# A Nanobody on the Helices of TGA10: A Study in Recognition

The target is TGA10 (isoform X1) from the plant Senna tora, a transcription factor of the bZIP class; the chain used here may be only one domain of it. The binder is a nanobody, a single antibody domain that usually recognizes its partner through three loops, CDR1, CDR2 and CDR3. Residues are numbered sequentially along each chain shown.

Target sequence: MYRSDASMLDIEYGRWVEEQHWLVCELRVAVQEHLPENELRLLVDNCLAHYDQIMNFMSIVSKMSSTYTYRYNFF

Starting nanobody sequence: QVQLVESGGGSAQPGGSLRLSCAVSGSISGGYSAGWFRQAPGKQRELVARIYSSVDLINYADSVKGRFTISRDNGWNTVYLQSNSLKPEDSAVYYCNVFGRDPRTGEEYDYWGQGTQVTVSS

In silico complex, binder last:
């Protein structure tokens, strides 16, 4: 049974990227509003943690895509 | 579209309390933050409080810490500012603000209400 795994992965990636854009936007607002440095670090750390999650997701997707391509294109 | 309507302003004695409400109508997509600002005559508009949704953090201006509380309801329909221990220096027009980003277009939005007057007698 064929699944639309590539389509689902694109949707998940898009979701992660848009969340990252939002985190960066909120950080910019916090800087503009002079949030204290210790609290700004919480927003920075959150942005960095989410970015690491995107990179981890992309690593998993790359491995899955290579596996599917190898299996189906062997013929 | 998002529309913001403030209410709950009025006159208070020193030491009194007022509860400001901001009714948020329309659809909000993606992440957003909500805040209250105020502007007294002859002064620049200043932040009073903001909720940063990504980290569950609230920023209060030093002048209101311990006296004012920002909150919102579960449905994101109303943002509140509970203003206790009011001082004459708190007299201003109070504005509700919603800042966010449309995940479909990437456009940032920064919407403001029309304001509600708070007057604390001296």
């Amino acid at each position: 049974m064929y699944r639309s795994d590539a389509s689902m992965l694109d949707i998940e990636y898009g979701r992660w990227v848009e969340e990252q854009h939002w985190l960066v936007c909120e950080l910019r607002v916090a800087v503009q509003e002079h949030l204290p440095e210790n609290e700004l670090r919480l927003l920075v750390d959150n942005c960095l943690a989410h970015y690491d999650q995107i990179m981890n997701f992309m690593s998993i997707v790359s491995k899955m895509s290579s596996t599917y391509t190898y299996r189906y294109n062997f013929f | 579209q998002v529309q913001l309507v403030e209410s709950g302003g009025g006159s208070a004695q020193p030491g009194g309390s007022l509860r400001l409400s901001c009714a948020v109508s329309g659809s909000i997509s993606g992440g957003y933050s909500a805040g209250w600002f105020r502007q007294a005559p002859g002064k620049q508009r200043e932040l009073v409080a903001r909720i940063y949704s990504s980290v569950d953090l609230i920023n209060y201006a030093d002048s209101v810490k311990g006296r004012f509380t920002i909150s919102r309801d579960n449905g994101w329909n109303t943002v509140y500012l509970q203003s206790n221990s009011l001082k004459p220096e708190d007299s201003a027009v109070y504005y509700c603000n919603v800042f966010g980003r449309d995940p479909r277009t990437g456009e940032e939005y920064d919407y403001w209400g029309q304001g509600t007057q708070v007057t604390v007698s001296s």

Everything that follows, structures and rankings alike, is computed by a model and not measured, so whether any of these nanobodies binds in reality is unknown.

In the starting model, the nanobody lies across helical residues on both sides of a short target loop, H34 to P36. This surface mixes acidic side chains (E18, E26, E33, E39) with greasy or aromatic ones (W22, V29, L35, L42, L43). CDR2 covers much of it. Binder R50 forms a salt bridge with target E33, Y52 lies against E26, A30 and L35, and S53 and S54 hydrogen-bond to E26. Further along CDR2, V55 touches L43 and N46, L57 rests on E39, and N59 meets L35. CDR3 takes the other flank: F99 sits against W22, C25 and V29, R101 pairs with E18, P103 touches E18, and E108 pairs with R28. Framework residue L47 adds contact with E33. This design is the first lead, and each variant below is compared with the lead of its moment.

1. The first mutation is Y52M, in the middle of CDR2. The variant ranks worse, and the starting design remains the current lead. Y52 lies against target E26, A30 and L35 and hydrogen-bonds to E33. M52 keeps all three packing contacts but loses the hydrogen bond, since methionine has no hydroxyl. A new hydrogen bond from binder R101 to H21 does not make up the difference. The likely reason is that a polar group is missing beside the acidic E33.

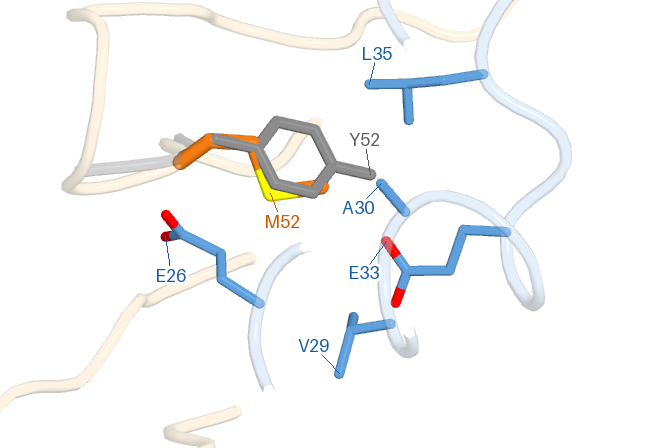
Y52M in CDR2, with the old side chain in gray, the new one in orange and target residues E26, V29, A30, E33 and L35 in blue. These views use one predicted model apiece and draw its polar contacts as dashes; the text follows the consensus of the predictions, so the two can differ.

2. Next comes F99L, in CDR3. Predicted affinity is essentially unchanged, and the current lead stays in place. F99 rests on target W22, C25 and V29, whereas the smaller L99 keeps only V29. At the same time binder R101 gains a hydrogen bond to H21, which may offset the lost aromatic contact. The position appears to tolerate either greasy side chain.

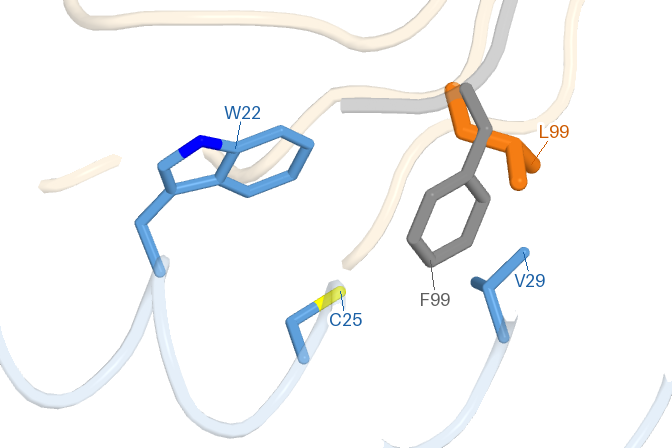
F99L in CDR3, shown with target residues W22, C25 and V29.

3. This variant joins two loops: S54Q in CDR2 and R101N in CDR3. Together they are expected to reduce affinity, so the lead is unchanged. S54 hydrogen-bonds to E26 through both side chain and backbone, and its backbone also reaches N46. Q54 keeps a side-chain bond to E26 and touches L23, but the backbone bonds are gone. R101 had paired with E18 and packed on H21 and W22; N101 retains only W22. Losing a positive charge opposite E18 is a plausible cost, though the pair does not show which mutation matters more.

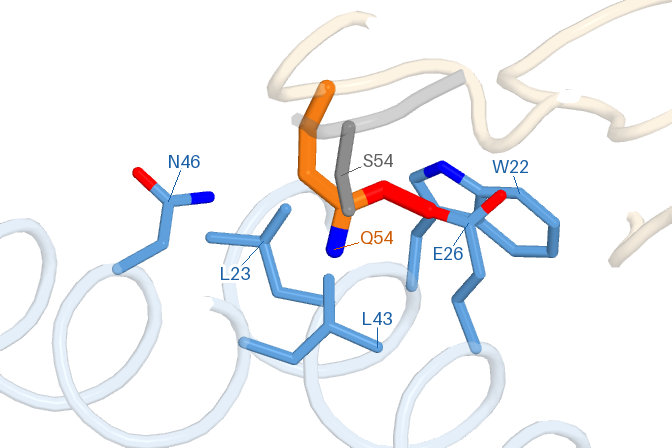
S54Q in CDR2, shown with target residues W22, L23, E26, L43 and N46.

4. Here the mutation is L57I, toward the end of CDR2. The variant ranks better and becomes the current lead. L57 touched only target E39; I57 touches E39 and also L42 and L43. Nearby, Y52 now packs on V29 and hydrogen-bonds to the backbone of A30, while N59 hydrogen-bonds to E33. The two side chains are equally greasy, so the gain probably comes from isoleucine's different, branched shape, which suits the leucines here.

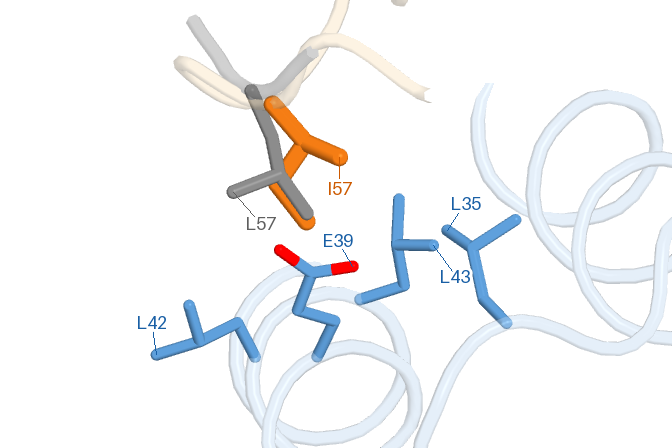
L57I in CDR2, shown with target residues L35, E39, L42 and L43.

5. On the new lead, G31A in CDR1 is combined with S54N in CDR2. The pair is predicted to destabilize the complex severely, and the lead holds. G31 sits at the margin, only just within reach of W22, while S54 supplies the hydrogen bonds to E26 and N46. With both changed, the model no longer places the nanobody with any confidence, so there are no new contacts to read. The cause cannot be assigned to either mutation.

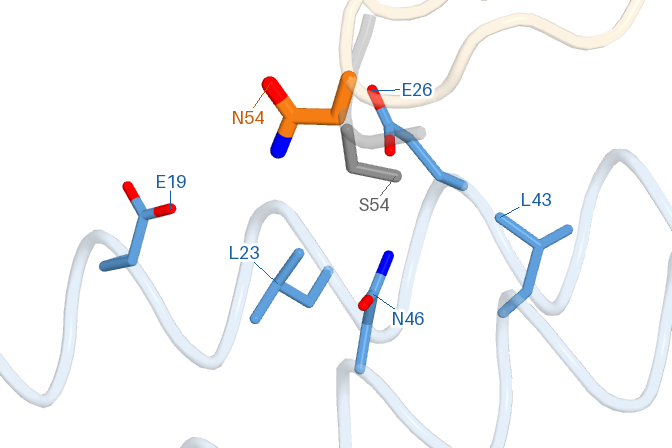
S54N in CDR2, shown with target residues E19, L23, E26, L43 and N46.

6. S33Y in CDR1 and R50W in CDR2 are tried together. Predicted affinity falls steeply, leaving the lead as it was. S33 has only marginal contact with W22 and E26, but R50 packs on V29 and E33 and forms the salt bridge with E33. Tryptophan carries no charge to replace that bridge, which may explain much of the loss. Without a trustworthy placement, the share due to S33Y stays open.

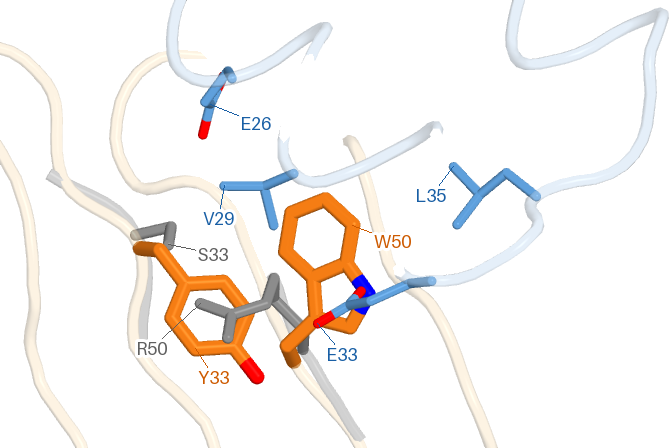
S33Y and R50W, laid onto the earlier design's pose, with target residues E26, V29, E33 and L35.

7. R101L, in CDR3, is made alone. It ranks worse, and the current lead is kept. R101 forms a salt bridge with target E18 and packs on H21 and W22. L101 still packs on those two and adds C25, but it cannot pair with E18. Elsewhere, Y52 loses its bond to the backbone of A30, the S54 backbone loses N46 and I57 loses L43, while N59 gains a bond to the backbone of E33. Greasy contact seems a poor exchange for the lost charge pair.

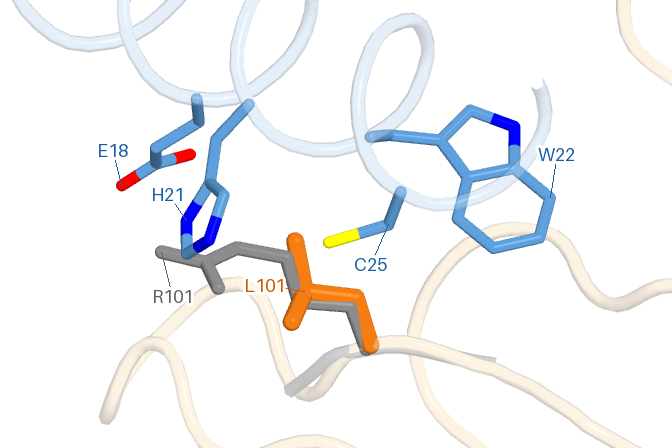
R101L in CDR3, shown with target residues E18, H21, W22 and C25.

8. Two CDR2 mutations are combined: R50Y and S54K. The variant ranks far worse, so the lead stands. R50 contributes its salt bridge to E33, and S54 its hydrogen bonds to E26 and N46. The model finds no dependable placement for the changed nanobody. Tyrosine cannot restore the charge pair with E33, a likely part of the problem, but the effect of K54 cannot be separated from it.

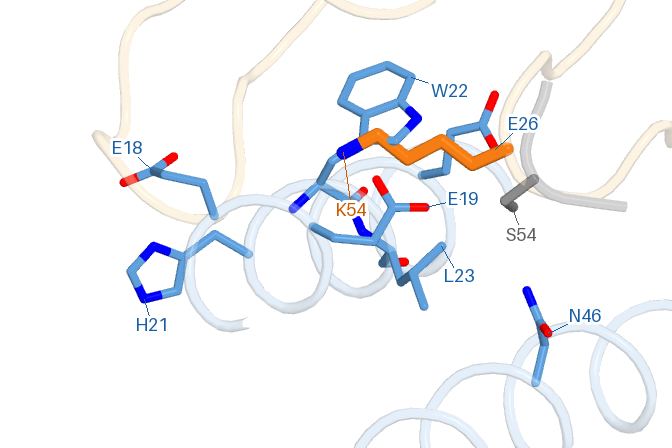
S54K in CDR2, laid onto the earlier design's pose, with target residues E18, E19, H21, W22, L23, E26 and N46.

9. Position 52 returns, now as Y52I. This is expected to hurt affinity badly, and the current lead remains. In this lead Y52 packs on E26, V29, A30 and L35 and hydrogen-bonds both to E33 and to the backbone of A30. Isoleucine is greasy but has neither the ring nor the hydroxyl, so it cannot make those bonds. That fits the result, as it fits the milder loss with methionine, although no confident pose of this variant exists to confirm it.

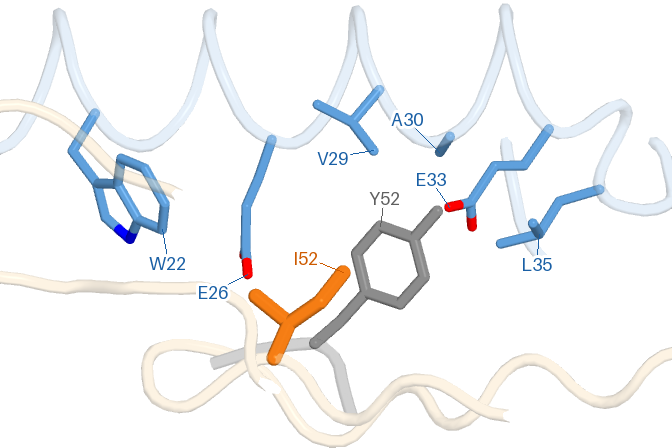
Y52I in CDR2, laid onto the earlier design's pose, with target residues W22, E26, V29, A30, E33 and L35.

10. Y32K in CDR1 is paired with R50K in CDR2. Predicted affinity drops by a large margin, and the lead is retained. K50 still forms a salt bridge with E33 but no longer touches V29. K32, like the tyrosine before it, has only glancing contact, now with both W22 and E26. Binder L47 loses E33, and Y52 loses V29 and its bond to the backbone of A30. Charge at position 50 is therefore not enough by itself in this variant; the contacts do not settle which mutation does the harm.

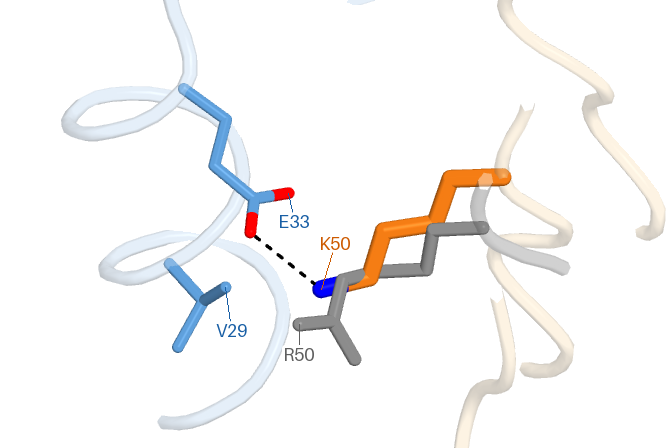
R50K in CDR2, shown with target residues V29 and E33.

11. S33R in CDR1 and I57W in CDR2 come together. The result ranks far worse, and the lead does not change. R33 gains a salt bridge with target E33, and W57 touches L35, P36 and E39 but gives up L42 and L43. The whole nanobody shifts: Y32 now packs on W22, E26 and V29, while L47 loses E33, R50 loses V29 and Y52 loses E26. Tryptophan's bulk may be hard to fit where isoleucine sat, but R33 could equally have driven the shift.

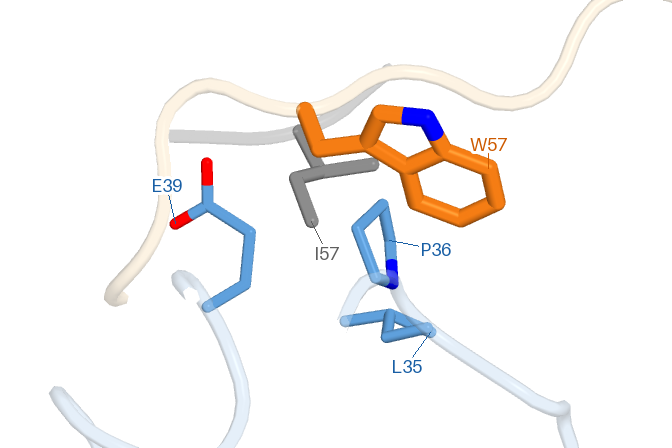
I57W in CDR2, with the old binder laid onto the new pose, and target residues L35, P36 and E39.

12. S53L, in CDR2, is a single mutation. It is predicted to destabilize the complex strongly, so the current lead carries on. The S53 side chain hydrogen-bonds to W22 and E26, and its backbone also bonds to E26. L53 keeps only the backbone bond. S33 and N59 gain hydrogen bonds, to E26 and to the backbone of E33, yet Y52, S54 and I57 each lose a contact. A greasy side chain cannot replace serine's polar one beside E26, which is the simplest reading of the loss.

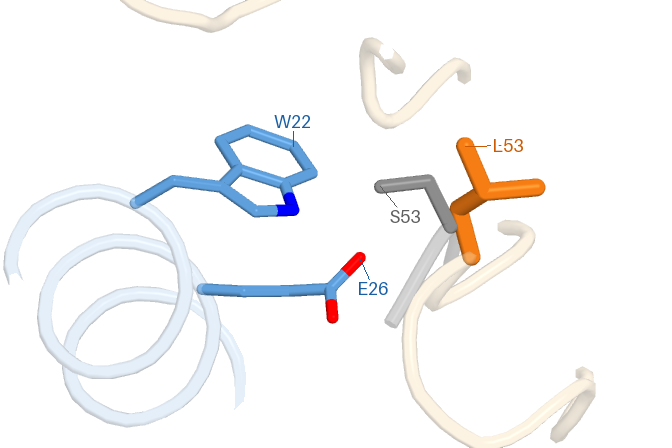
S53L in CDR2, shown with target residues W22 and E26.

13. S33D places an acidic residue in CDR1. The variant ranks about level with the current lead, which is kept. S33 only grazes W22 and E26, whereas D33 packs on both. However, its negative charge lies close to that of E26, and hydrogen bonds from Y52, S53 and the S54 backbone disappear. The added contact and the unfavorable charge may roughly cancel.

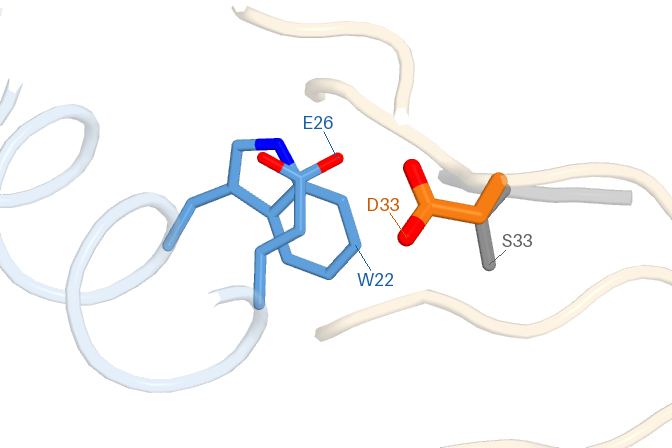
S33D in CDR1, shown with target residues W22 and E26.

14. Neighboring CDR2 residues change together in S54T/V55L. The pair is expected to enhance affinity, and this variant becomes the current lead. T54 keeps hydrogen bonds to E26 through side chain and backbone, and now packs on L23, L43 and N46. L55 gives up L43 and N46 for L42. N59 exchanges its bond to the E33 side chain for one to the E33 backbone, and Y52 loses its bond to the backbone of A30. Threonine keeps serine's hydroxyl and adds a methyl group, a likely source of the extra contact, but the two mutations are never tested apart.

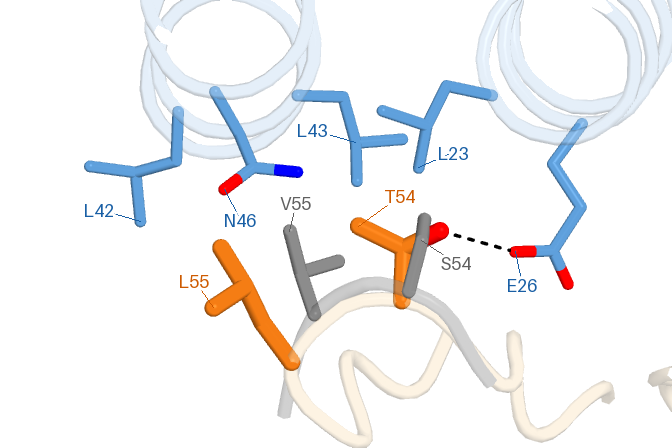
S54T and V55L in CDR2, shown with target residues L23, E26, L42, L43 and N46.

15. R50G and S53D, both in CDR2, are introduced on this lead. Predicted affinity falls drastically, and the lead stays. R50 holds the salt bridge with E33, and S53 hydrogen-bonds to W22 and E26. Glycine has no side chain to pair with E33, and aspartate would bring negative charge toward E26. Either could contribute, but the model gives no reliable pose and the pair cannot be divided.

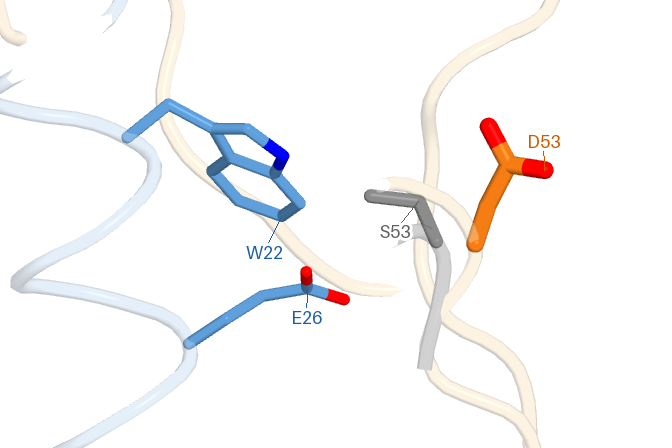
S53D in CDR2, laid onto the earlier design's pose, with target residues W22 and E26.

16. G31Y, in CDR1, stands alone. It ranks far worse, leaving the lead in place. Both G31 and Y31 have only slight contact with W22. Elsewhere Y52 loses V29 and L55 loses L42. These small changes do not account for so large a fall; the bulk of tyrosine in place of glycine may matter, but that is a guess.

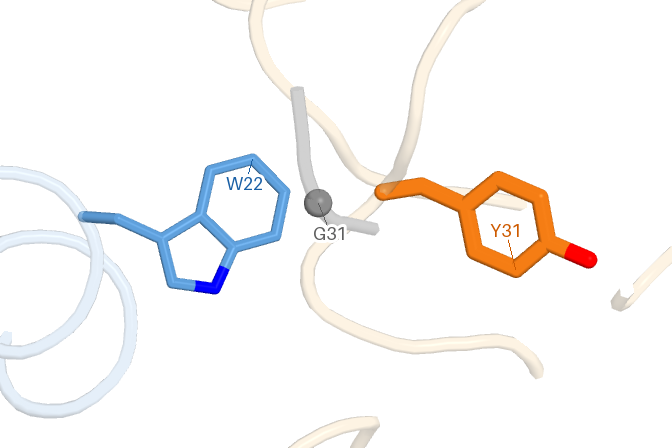
G31Y in CDR1, with the old binder laid onto the new pose, and target residue W22.

17. In CDR3, E108Y replaces an acid with an aromatic residue. The mutation is expected to reduce affinity greatly, and the current lead persists. E108 packs on C25 and forms a salt bridge with target R28. Y108 packs on H21, W22 and C25 but cannot form that bridge. Y52 also loses V29, R101 loses H21 and P103 loses E18. The missing negative charge opposite R28 is the most direct explanation.

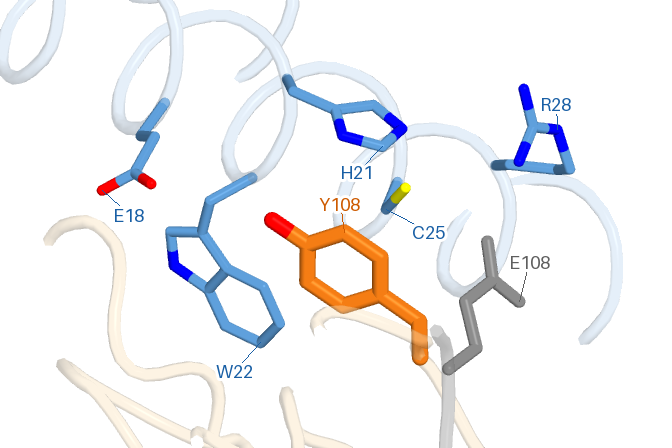
E108Y in CDR3, shown with target residues E18, H21, W22, C25 and R28.

18. Y32Q in CDR1 accompanies a second appearance of Y52I in CDR2. The variant ranks far worse, and the lead is untouched. Y32 is peripheral, near W22, while Y52 packs on E26, V29, A30 and L35 and hydrogen-bonds to E33. The placement again becomes unreliable. Y52I was just as damaging alone on an earlier lead, so losing the tyrosine probably matters here too; what Y32Q adds is unknown.

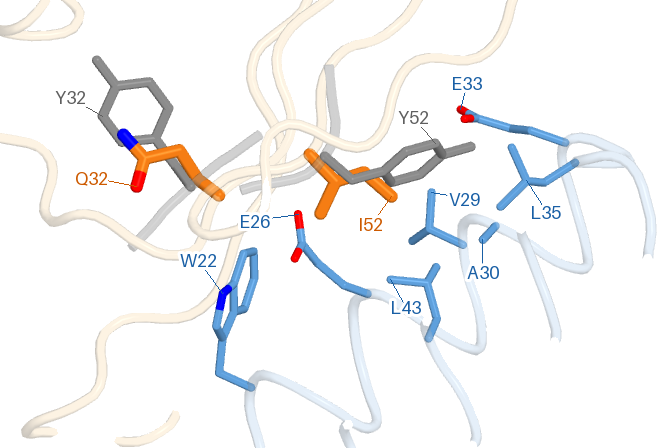
Y52I and Y32Q, laid onto the earlier design's pose, with target residues W22, E26, V29, A30, E33, L35 and L43.

19. N59D, near the end of CDR2, changes an amide to an acid. It is predicted to weaken the complex severely, so the lead is not replaced. The N59 side chain hydrogen-bonds to the backbone of E33 and packs on L35. Aspartate is similar in size but negatively charged, and repulsion from the acidic E33 is a reasonable inference. No confident pose remains to test it.

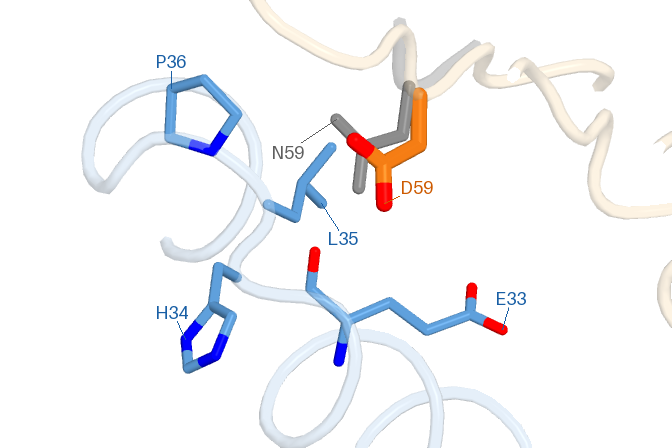
N59D in CDR2, laid onto the earlier design's pose, with target residues E33, H34, L35 and P36.

The best design overall is the variant carrying L57I, S54T and V55L, and it ranks far better than the starting nanobody. Its interface is modelled with moderate confidence.

Final nanobody sequence: QVQLVESGGGSAQPGGSLRLSCAVSGSISGGYSAGWFRQAPGKQRELVARIYSTLDIINYADSVKGRFTISRDNGWNTVYLQSNSLKPEDSAVYYCNVFGRDPRTGEEYDYWGQGTQVTVSS

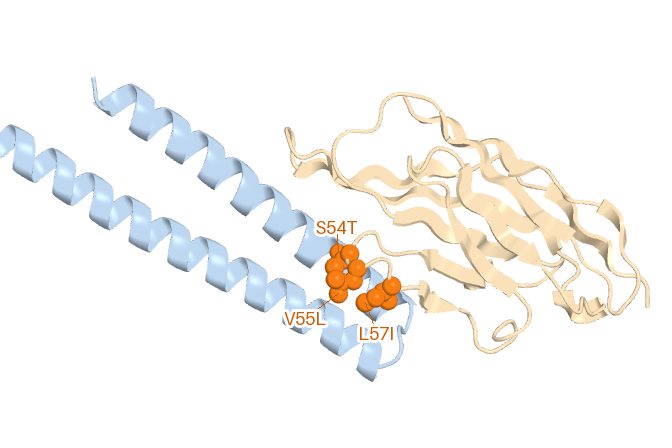
The whole final complex, with the target in pale blue, the nanobody in pale orange and the side chains that differ from the start as orange spheres.

What this target wants, as far as the predictions show, is a CDR2 that combines polar and greasy side chains, flanked by a charged CDR3. At position 52 they favor tyrosine, whose ring covers E26, A30 and L35 while its hydroxyl serves E33; methionine and isoleucine both fall short. Position 53 favors a small polar residue near W22 and E26. Leucine there is costly, and aspartate fails in company with R50G. Position 59 favors neutral asparagine over aspartate beside E33.

Toward L42 and L43, the predictions favor compact greasy residues. Isoleucine at 57 improves on leucine, while tryptophan fares badly alongside S33R. Threonine at 54 with leucine at 55 is a favorable pair, though neither has been credited separately. Glutamine, asparagine and lysine at 54 all appear in losing combinations, so their own effects remain uncertain.

Charge should be matched to the target. Arginine at 50 faces E33, and every variant that replaces it ranks far worse, even with lysine, but always with a second mutation present. Arginine at 101 suits E18; leucine there is worse, as is asparagine when joined to S54Q. Glutamate at 108 suits R28, and tyrosine is a poor substitute. Position 99 is more forgiving, with phenylalanine and leucine ranking alike.

CDR1 lies at the edge and offers no gain in these trials. Tyrosine at 31 is strongly disfavored, aspartate at 33 is neutral, and the other changes there are tied to partners that obscure their effects. The predictions therefore favor keeping the charge pairs and the CDR2 hydrogen bonds, refining the greasy contacts with small changes in shape, and avoiding both added acid near E33 and greasy replacements for polar residues facing E26.